Mutating a nanobody against nitrogen regulatory protein P-II

The starting design was a 117-residue nanobody set against a largely helical surface of nitrogen regulatory protein P-II from Alphaproteobacteria. Every structure and binding outcome here came from computation, not experiment. Residues are numbered sequentially along each chain, not by an antibody scheme.

Target sequence: MSISATQRVRIEILVDAPLVRLVVATAKEAGVTGYTLVRALGGEGAGGAWREDRVTGAADTKMIFLSVTTTEVADQLVEAFTPLLDSHRLIVWRSMVEVIRSEKF

Starting nanobody: QVQLQESGGGLVQAGGSLRLSCKASGITVSTYFVTWYRQAPGKERELVALIDPDDIRYTVDSVKGRFTISRDNVQNTVYLEMNNLKPEDTAVYYCNALNYKTAKQYWGQGTQVTVSS

Folding the sequences together gives this model.
Amino acid sequence: MSISATQRVRIEILVDAPLVRLVVATAKEAGVTGYTLVRALGGEGAGGAWREDRVTGAADTKMIFLSVTTTEVADQLVEAFTPLLDSHRLIVWRSMVEVIRSEKF
Amino acid sequence: QVQLQESGGGLVQAGGSLRLSCKASGITVSTYFVTWYRQAPGKERELVALIDPDDIRYTVDSVKGRFTISRDNVQNTVYLEMNNLKPEDTAVYYCNALNYKTAKQYWGQGTQVTVSS
Repeated sequence: MSISATQRVRIEILVDAPLVRLVVATAKEAGVTGYTLVRALGGEGAGGAWREDRVTGAADTKMIFLSVTTTEVADQLVEAFTPLLDSHRLIVWRSMVEVIRSEKF
Repeated sequence: QVQLQESGGGLVQAGGSLRLSCKASGITVSTYFVTWYRQAPGKERELVALIDPDDIRYTVDSVKGRFTISRDNVQNTVYLEMNNLKPEDTAVYYCNALNYKTAKQYWGQGTQVTVSS
């Protein structure tokens, strides 16, 4: 059995939960057709610790926007989010990945 | 020229109320994601409330039930009604408008809110 693999770009954006709708809307305008939202349970950065718990509620948690897409769309995503990194405290990273059944991406 | 102008800040006693305004010119504010942020001295800027183009509104848990965001499309203005104010609410409050289609964003100059005990 032969399985084809194709290179794609995996984009992830860590964002405060109240801003996730803004990230989704911006990504769709950049050409994203599929994405997954992942809830972050907690973490720590330069600004201190944060975590999802009963005291802080869902509004104070962070989300990860995850999309596996073409290089062209990923470049458009990075361009769209670059001016927002500081103002909206986004953390954006990307990696090259191989996908199985590339026709779905 | 696009401008966002905050107003309505000031000194108020604990338990009091203020209404902040973010008046826009040069843009139609209803097509933007509008966010109120605040920053106290020595602290990071934090999100307070958001209203999106579909009129979906959101406030963080620390101010839920006390603060209300709203928009008046005729006056091209976004408001933050702040009730039952606490000393912890003391900060400079900023509005931000983001056009998600162009990634252009605009900031106001900020308005000081000081809550005395």

The nanobody's CDR1 and CDR2 met the target helix carrying Pro18, Arg21 and Leu22, where binder Asp52 formed a salt bridge with Arg21. CDR3 reached from that helix to a second, carrying target Ala80, Pro83 and Leu84. Framework Arg45 hydrogen-bonded to the backbone of target Asp86 and Ser87 in the following loop. Each step mutated the parent, the best nanobody so far, and was compared with it.

The first step was Gln105Asn in CDR3, where the glutamine hydrogen-bonded to target Ser87 and the backbone of Pro83. In the computational screen, it was predicted to leave binding about unchanged. The shorter amide lost both bonds and rested against target Leu84, suggesting that those bonds were dispensable. The starting design remained the parent.

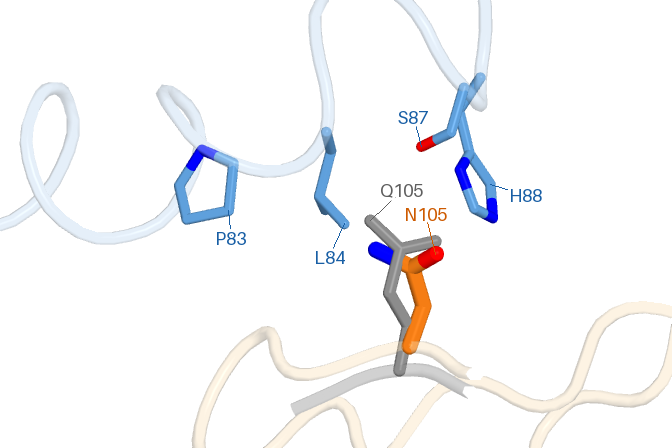
Gln105Asn beside target Pro83, Leu84, Ser87 and His88, with the old side chain gray, the new one orange and target residues blue. Dashes in these pictures mark polar contacts in a single prediction; the text goes by what most predictions agree on, which may be fewer bonds.

Ala103Gln changed a CDR3 residue that touched only target Ala80. Here is what it did to predicted affinity: it raised it. Glutamine reached target Thr26 and Leu84 as well, probably filling space between the helices that alanine left empty. Framework Glu44 also met target Gly47, and binder Asp61 bonded to the backbone of target Ala59. This variant became the parent.

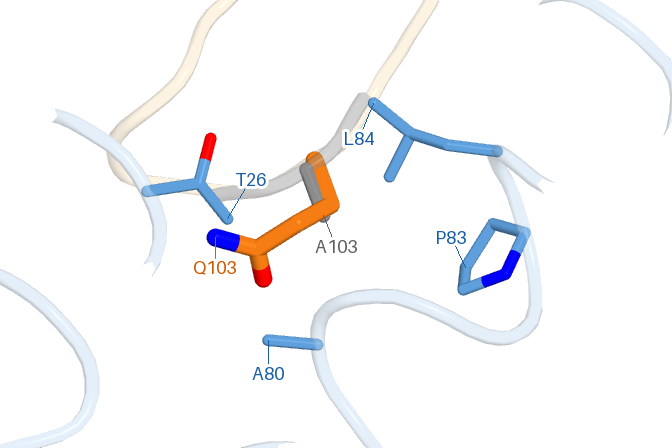
Ala103Gln with target Thr26, Ala80, Pro83 and Leu84.

Leu98Ile altered a CDR3 side chain lying against target Leu22, Leu84 and His88. Following the mutation, modelled binding was essentially unaltered. Isoleucine kept the same neighbors, although binder Asp61 lost its backbone bond. The site apparently accepted either hydrophobic shape, and the parent stayed.

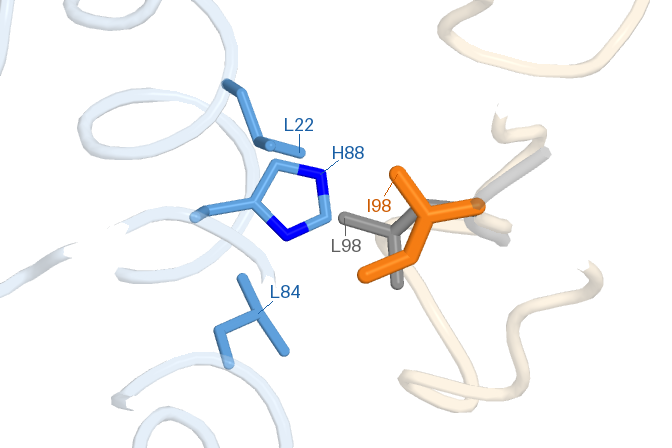
Leu98Ile with target Leu22, Leu84 and His88.

Leu50Arg/Asp52Ser/Tyr100His replaced CDR2 residues touching target Pro18 and bridging to Arg21, and a CDR3 tyrosine on target Ala25. With these mutations applied, binding was expected to weaken greatly. No reliable binding arrangement emerged, and the set was dropped. Removing a salt bridge while adding positive charge near target Arg21 was a plausible cause, but no single mutation could be blamed.

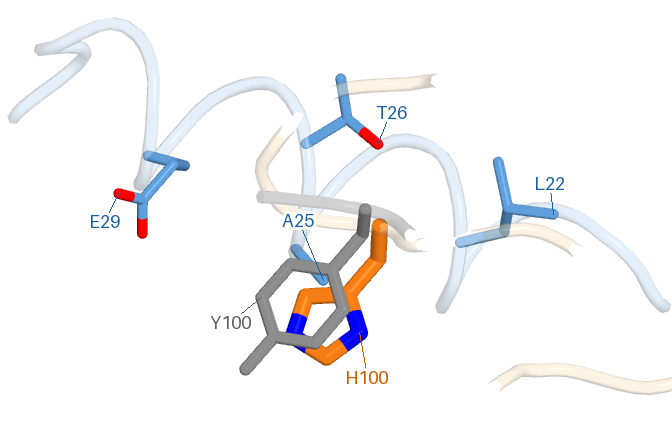
Tyr100His overlaid on the parent's pose, with target Leu22, Ala25, Thr26 and Glu29.

Leu50Asn/Ile56Trp/Tyr58Phe reworked CDR2, where positions 50 and 58 touched target Pro18 and position 56 lay along target Arg21. The screen predicted little change in binding. Asn50 touched target Leu19 instead, while both new aromatic residues kept their predecessors' partners. This part of the interface seemed tolerant, and the parent was retained.

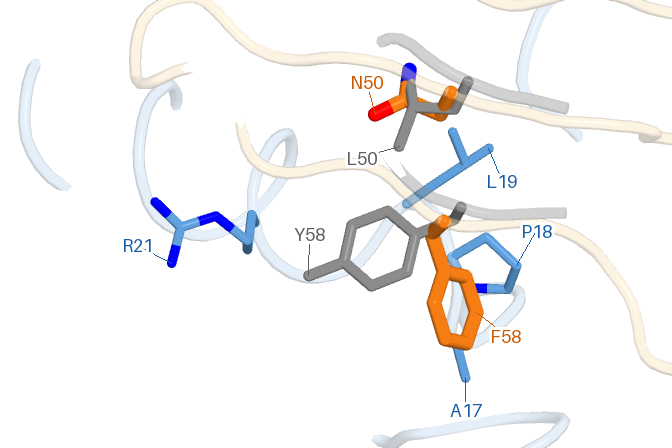
Tyr58Phe and Leu50Asn with target Ala17, Pro18, Leu19 and Arg21.

Tyr100Leu/Lys101Arg/Gln105Arg changed CDR3 residues that contacted, respectively, target Ala25, Glu29, and Pro83 with Ser87. Predicted affinity fell, and the nanobody took a different pose. Leu100 moved to target Arg21, Arg101 found no lasting partner, and Arg105 hydrogen-bonded to target Thr26 and formed a salt bridge with Glu29. The new charge pair evidently did not repay the loss of the original fit, and the set was discarded.

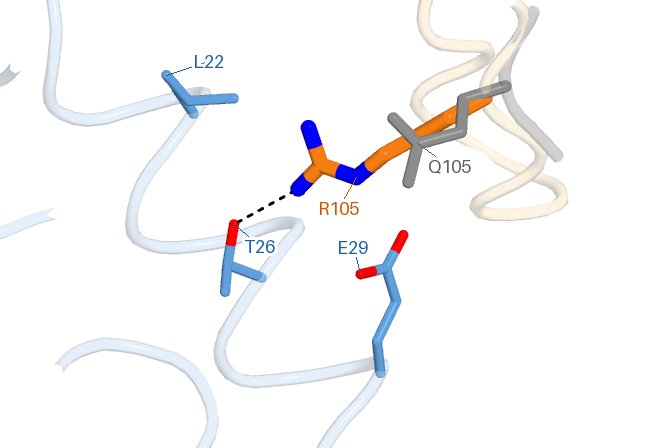
Gln105Arg with target Leu22, Thr26 and Glu29, the parent overlaid on the variant's pose.

Lys101Glu/Gln103Ala/Gln105His replaced the lysine beside target Glu29, the glutamine between the helices and the glutamine bonded to target Pro83 and Ser87. After these mutations, computed binding was sharply reduced. The variant could not be placed with confidence and was set aside. It undid the earlier gain at position 103 and brought an acid toward target Glu29, either of which may have contributed.

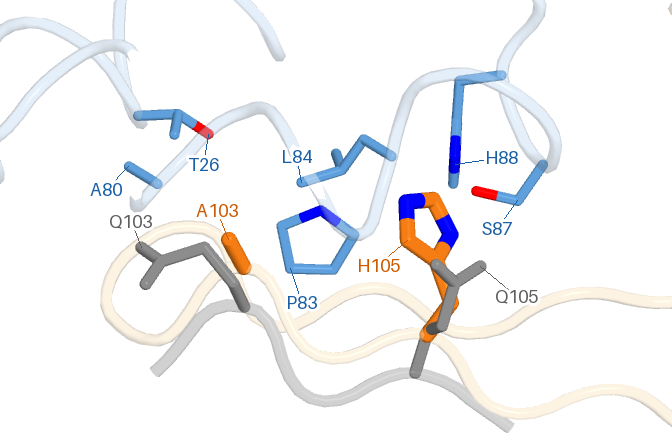
Gln103Ala and Gln105His overlaid on the parent's pose, with target Thr26, Ala80, Pro83, Leu84, Ser87 and His88.

Ile56Arg changed the CDR2 residue resting on target Arg21. With it in place, predicted binding persisted at about the same level. The two arginines lay against each other, their contact perhaps offsetting the repulsion of like charges. Binder Glu44 lost its contact with target Gly47 and Asp61 its backbone bond, at no evident cost. The parent stayed.

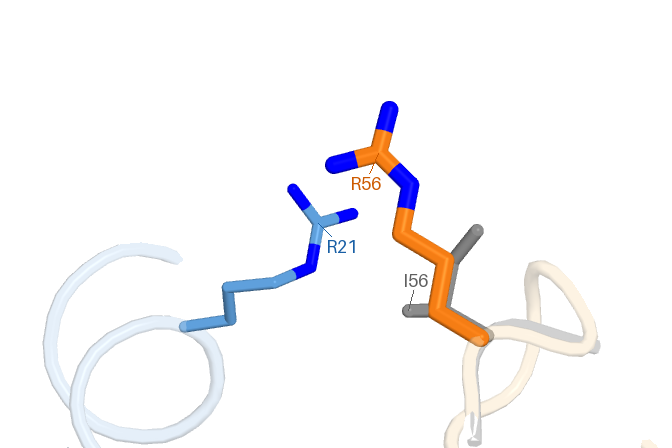
Ile56Arg beside target Arg21.

Asp54Tyr/Leu98Gly/Lys101Leu replaced another CDR2 acid paired with target Arg21, the leucine on target Leu22, Leu84 and His88, and the lysine by target Glu29. In the screen, this was predicted to weaken binding severely. No dependable pose was found, and the set was dropped. A lost charge pair and a cavity at position 98 were both reasonable suspects, but their effects could not be separated.

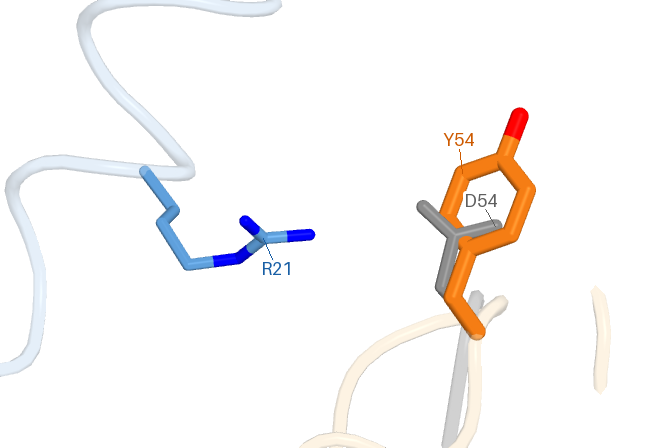
Asp54Tyr overlaid on the parent's pose, beside target Arg21.

Gln105Tyr returned to the glutamine bonded to target Pro83 and Ser87. Its effect on modelled affinity was to lower it. Tyrosine kept the bond to Pro83 and leaned on target Leu84 and Ser87, and binder Asp61 and Tyr100 picked up contacts. However, framework Tyr37 lost its bond to the backbone of target Ser87, and Asp61 its bond to Ala59. The bulky ring may have disturbed the seating of the neighboring framework. Gln105 stayed.

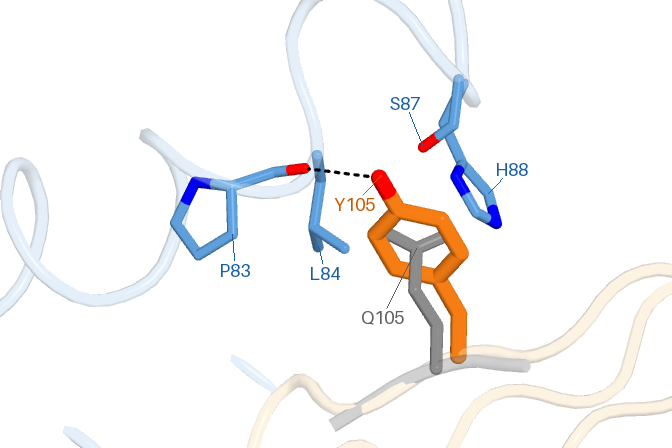
Gln105Tyr with target Pro83, Leu84, Ser87 and His88.

Asp54Asn/Asn96Asp/Tyr100Arg changed the acid paired with target Arg21, a CDR3 asparagine hydrogen-bonded to target His88, and the tyrosine on target Ala25. Following these mutations, predicted binding was greatly reduced. The complex had no trustworthy arrangement, so the parent stood. Even the two near-isosteric swaps altered charge at the interface, though the arginine could equally have been responsible.

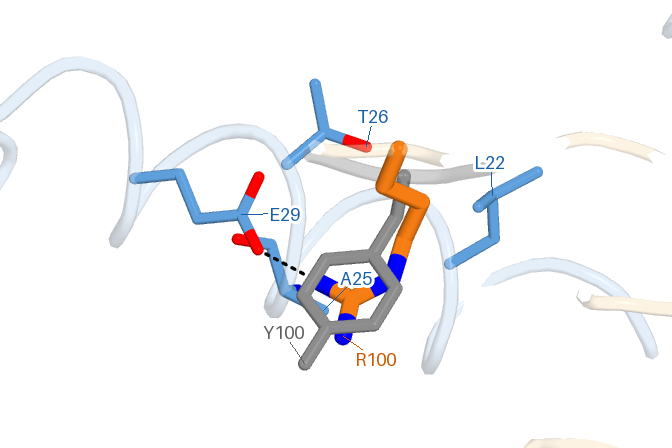
Tyr100Arg with target Leu22, Ala25, Thr26 and Glu29.

Tyr58Ala removed the CDR2 ring that lay on target Pro18. With it applied, binding was expected to strengthen. Alanine still touched Pro18, and binder Tyr100 gained contact with target Thr26, while the Glu44 contact with target Gly47 and the Asp61 backbone bond disappeared. The contacts did not clearly explain the gain, although a smaller residue may have let the nanobody settle better. This became the parent, carrying Gln103 and Ala58.

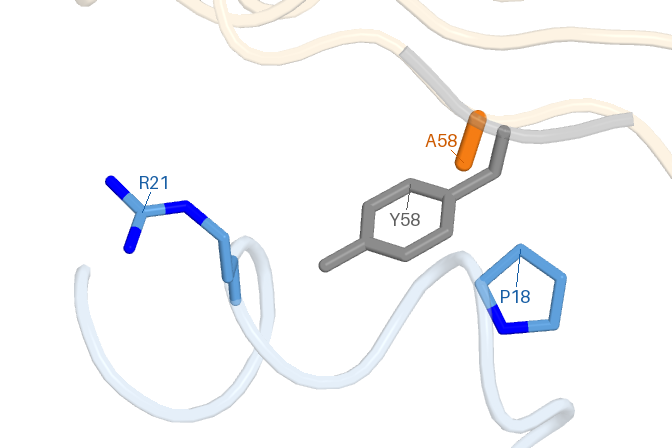
Tyr58Ala with target Pro18 and Arg21.

Ile56Arg/Leu98Thr/Gln105Asn changed the isoleucine on target Arg21, the leucine on target Leu22, Leu84 and His88, and the glutamine bonded to target Pro83 and Ser87. The screen predicted stronger binding, and all three mutations were carried forward. Thr98 kept both leucine contacts and hydrogen-bonded to His88, as framework Tyr37 now did too. Arg56 lay along target Arg21, Asn105 bonded to the Pro83 backbone and touched Leu84, and binder Leu50 gained contact with target Pro18. The other two mutations had each been neutral in earlier parents, which pointed toward the threonine without isolating it.

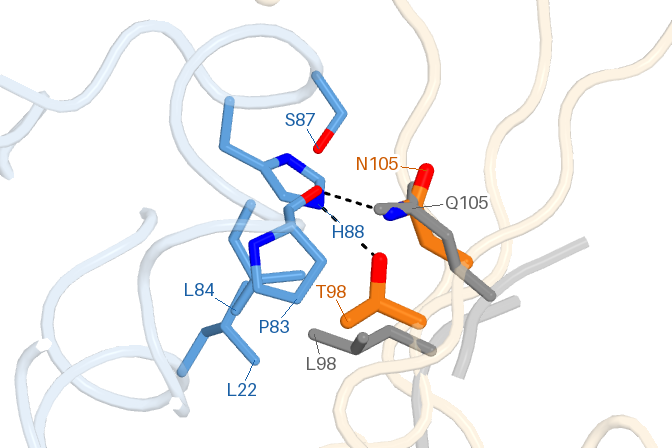
Leu98Thr and Gln105Asn with target Leu22, Pro83, Leu84, Ser87 and His88.

Leu50Asn, now alone, replaced the leucine covering target Pro18 and Leu19. It left predicted affinity about where it was. Asparagine only grazed those residues, and binder Arg45 lost a backbone bond to target Arg89. New contacts from binder Glu44, Asn96 and Gln103 to target Arg89, His88 and Pro83, respectively, may have compensated. The parent kept Leu50.

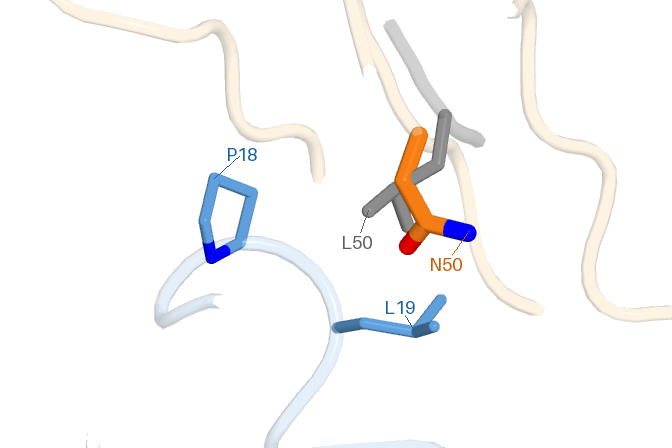
Leu50Asn with target Pro18 and Leu19.

Thr98Val exchanged for a methyl group the hydroxyl bonded to target His88, on a side chain also touching target Leu22 and Leu84. Following this mutation, computed binding was reduced. Valine touched all three residues but could not hydrogen-bond, and framework Tyr37 lost its hold on His88 too. Since the two side chains have nearly the same shape, the hydroxyl probably mattered, both directly and by organizing its neighbors. Thr98 was retained.

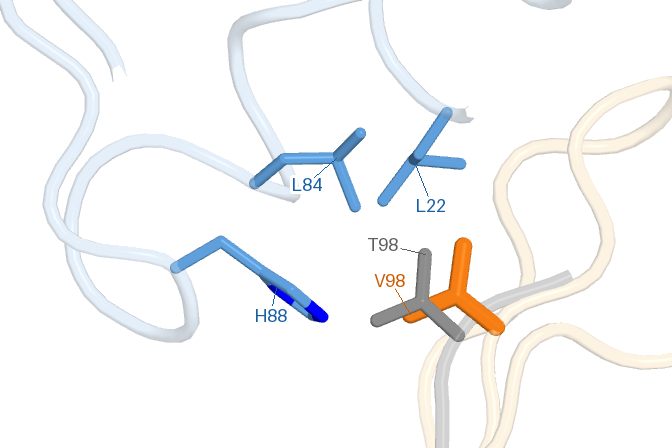
Thr98Val with target Leu22, Leu84 and His88.

Leu50Phe/Asp52Val/Asn105Met replaced the leucine on target Pro18 and Leu19, the acid bridging to target Arg21, and the asparagine at target Pro83 and Leu84. With all three applied, binding was expected to weaken drastically. No convincing pose remained, and the set was rejected. Loss of the salt bridge was again a candidate cause, alongside crowding by phenylalanine.

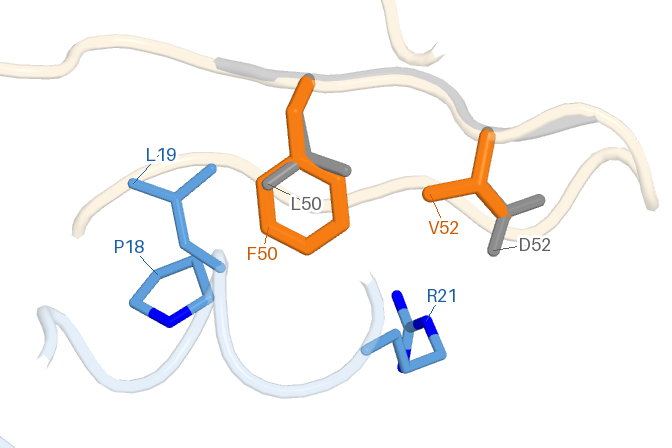
Leu50Phe and Asp52Val overlaid on the parent's pose, with target Pro18, Leu19 and Arg21.

Phe33Leu/Asp52Gly/Tyr100Asn changed the CDR1 ring lying on target Arg21, Leu22 and Ala25, the acid paired with Arg21, and the tyrosine on Ala25. The screen predicted much weaker binding. The model gave no settled placement, and the parent stood. All three residues had faced the same target helix, so together the mutations probably stripped away too much of the grip on it.

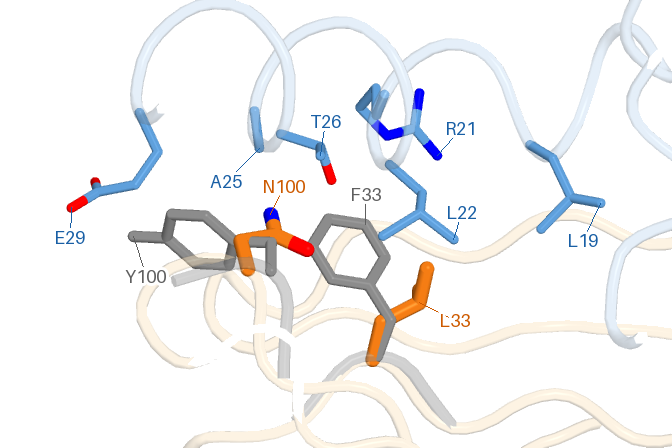
Tyr100Asn and Phe33Leu overlaid on the parent's pose, with target Leu19, Arg21, Leu22, Ala25, Thr26 and Glu29.

Phe33Leu/Arg56Ala/Arg57Gln altered the same CDR1 ring, the arginine alongside target Arg21, and a CDR2 arginine with no persistent target partner. Modelled affinity stayed roughly level. Leu33 touched only target Leu22, Ala56 hardly reached Arg21, and Gln57 remained free. Binder Thr35, Glu44 and Tyr100 gained contacts, while Thr98 let go of target Leu84 and Lys101 of target Glu29. This suggested that the previous step's loss owed more to position 52 or 100 than to Phe33Leu. The parent was kept.

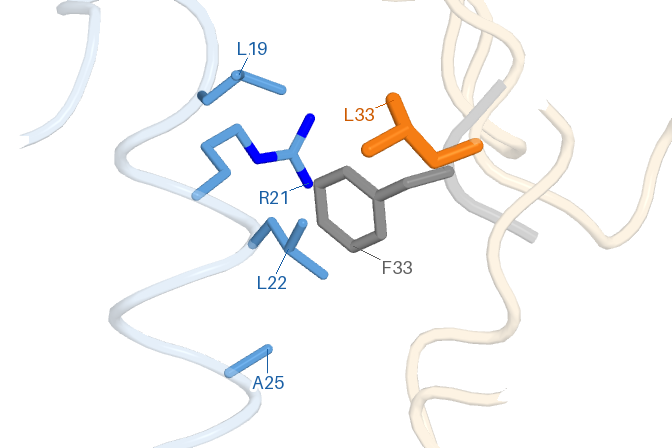
Phe33Leu with target Leu19, Arg21, Leu22 and Ala25.

Asn105Leu replaced the amide that bonded to the backbone of target Pro83 and touched Leu84. After this mutation, predicted binding was essentially unaltered. Leucine rested on target Leu84 and Ser87, while binder Thr98 lost contact with Leu84. Nonpolar contact apparently served about as well as the hydrogen bond, and Asn105 stayed.

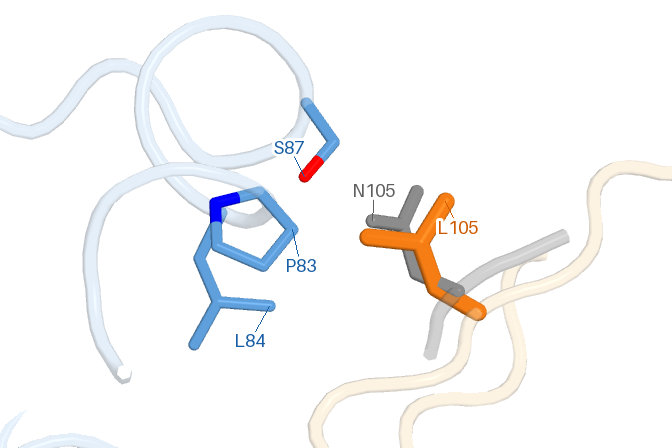
Asn105Leu with target Pro83, Leu84 and Ser87.

The best design overall was therefore Ile56Arg/Tyr58Ala/Leu98Thr/Ala103Gln/Gln105Asn. It was predicted to bind far better than the starting nanobody, although its modelled interface was only moderately confident.

Final nanobody: QVQLQESGGGLVQAGGSLRLSCKASGITVSTYFVTWYRQAPGKERELVALIDPDDRRATVDSVKGRFTISRDNVQNTVYLEMNNLKPEDTAVYYCNATNYKTQKNYWGQGTQVTVSS

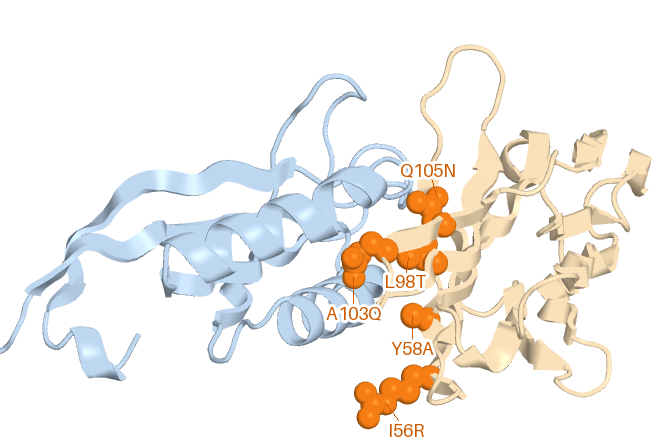
The whole final complex, with the target pale blue, the binder pale orange and side chains that differ from the start as orange spheres.

The predictions favored a binder that spanned both target helices and held the adjoining loop. At binder position 98 they preferred a small hydroxyl-bearing side chain, touching target Leu22 and Leu84 while bonding to His88, with Tyr37 and Asn96 sharing that histidine and Arg45 holding the loop's backbone. They favored glutamine over alanine at 103, reaching target Thr26 and Ala80, and alanine over tyrosine at 58, against target Pro18. They also supported keeping the acids Asp52 and Asp54 near target Arg21, and Tyr100 over target Ala25. Every variant that changed one of these three was predicted to bind worse, though always with other mutations present.

There was more freedom at binder position 56, and room for leucine at 33, asparagine at 50, and glutamine, asparagine or leucine at 105. The predictions argued against tyrosine at 105, against losing the hydroxyl at 98 and, less certainly, against large residues at 50 or replacing Lys101 beside target Glu29.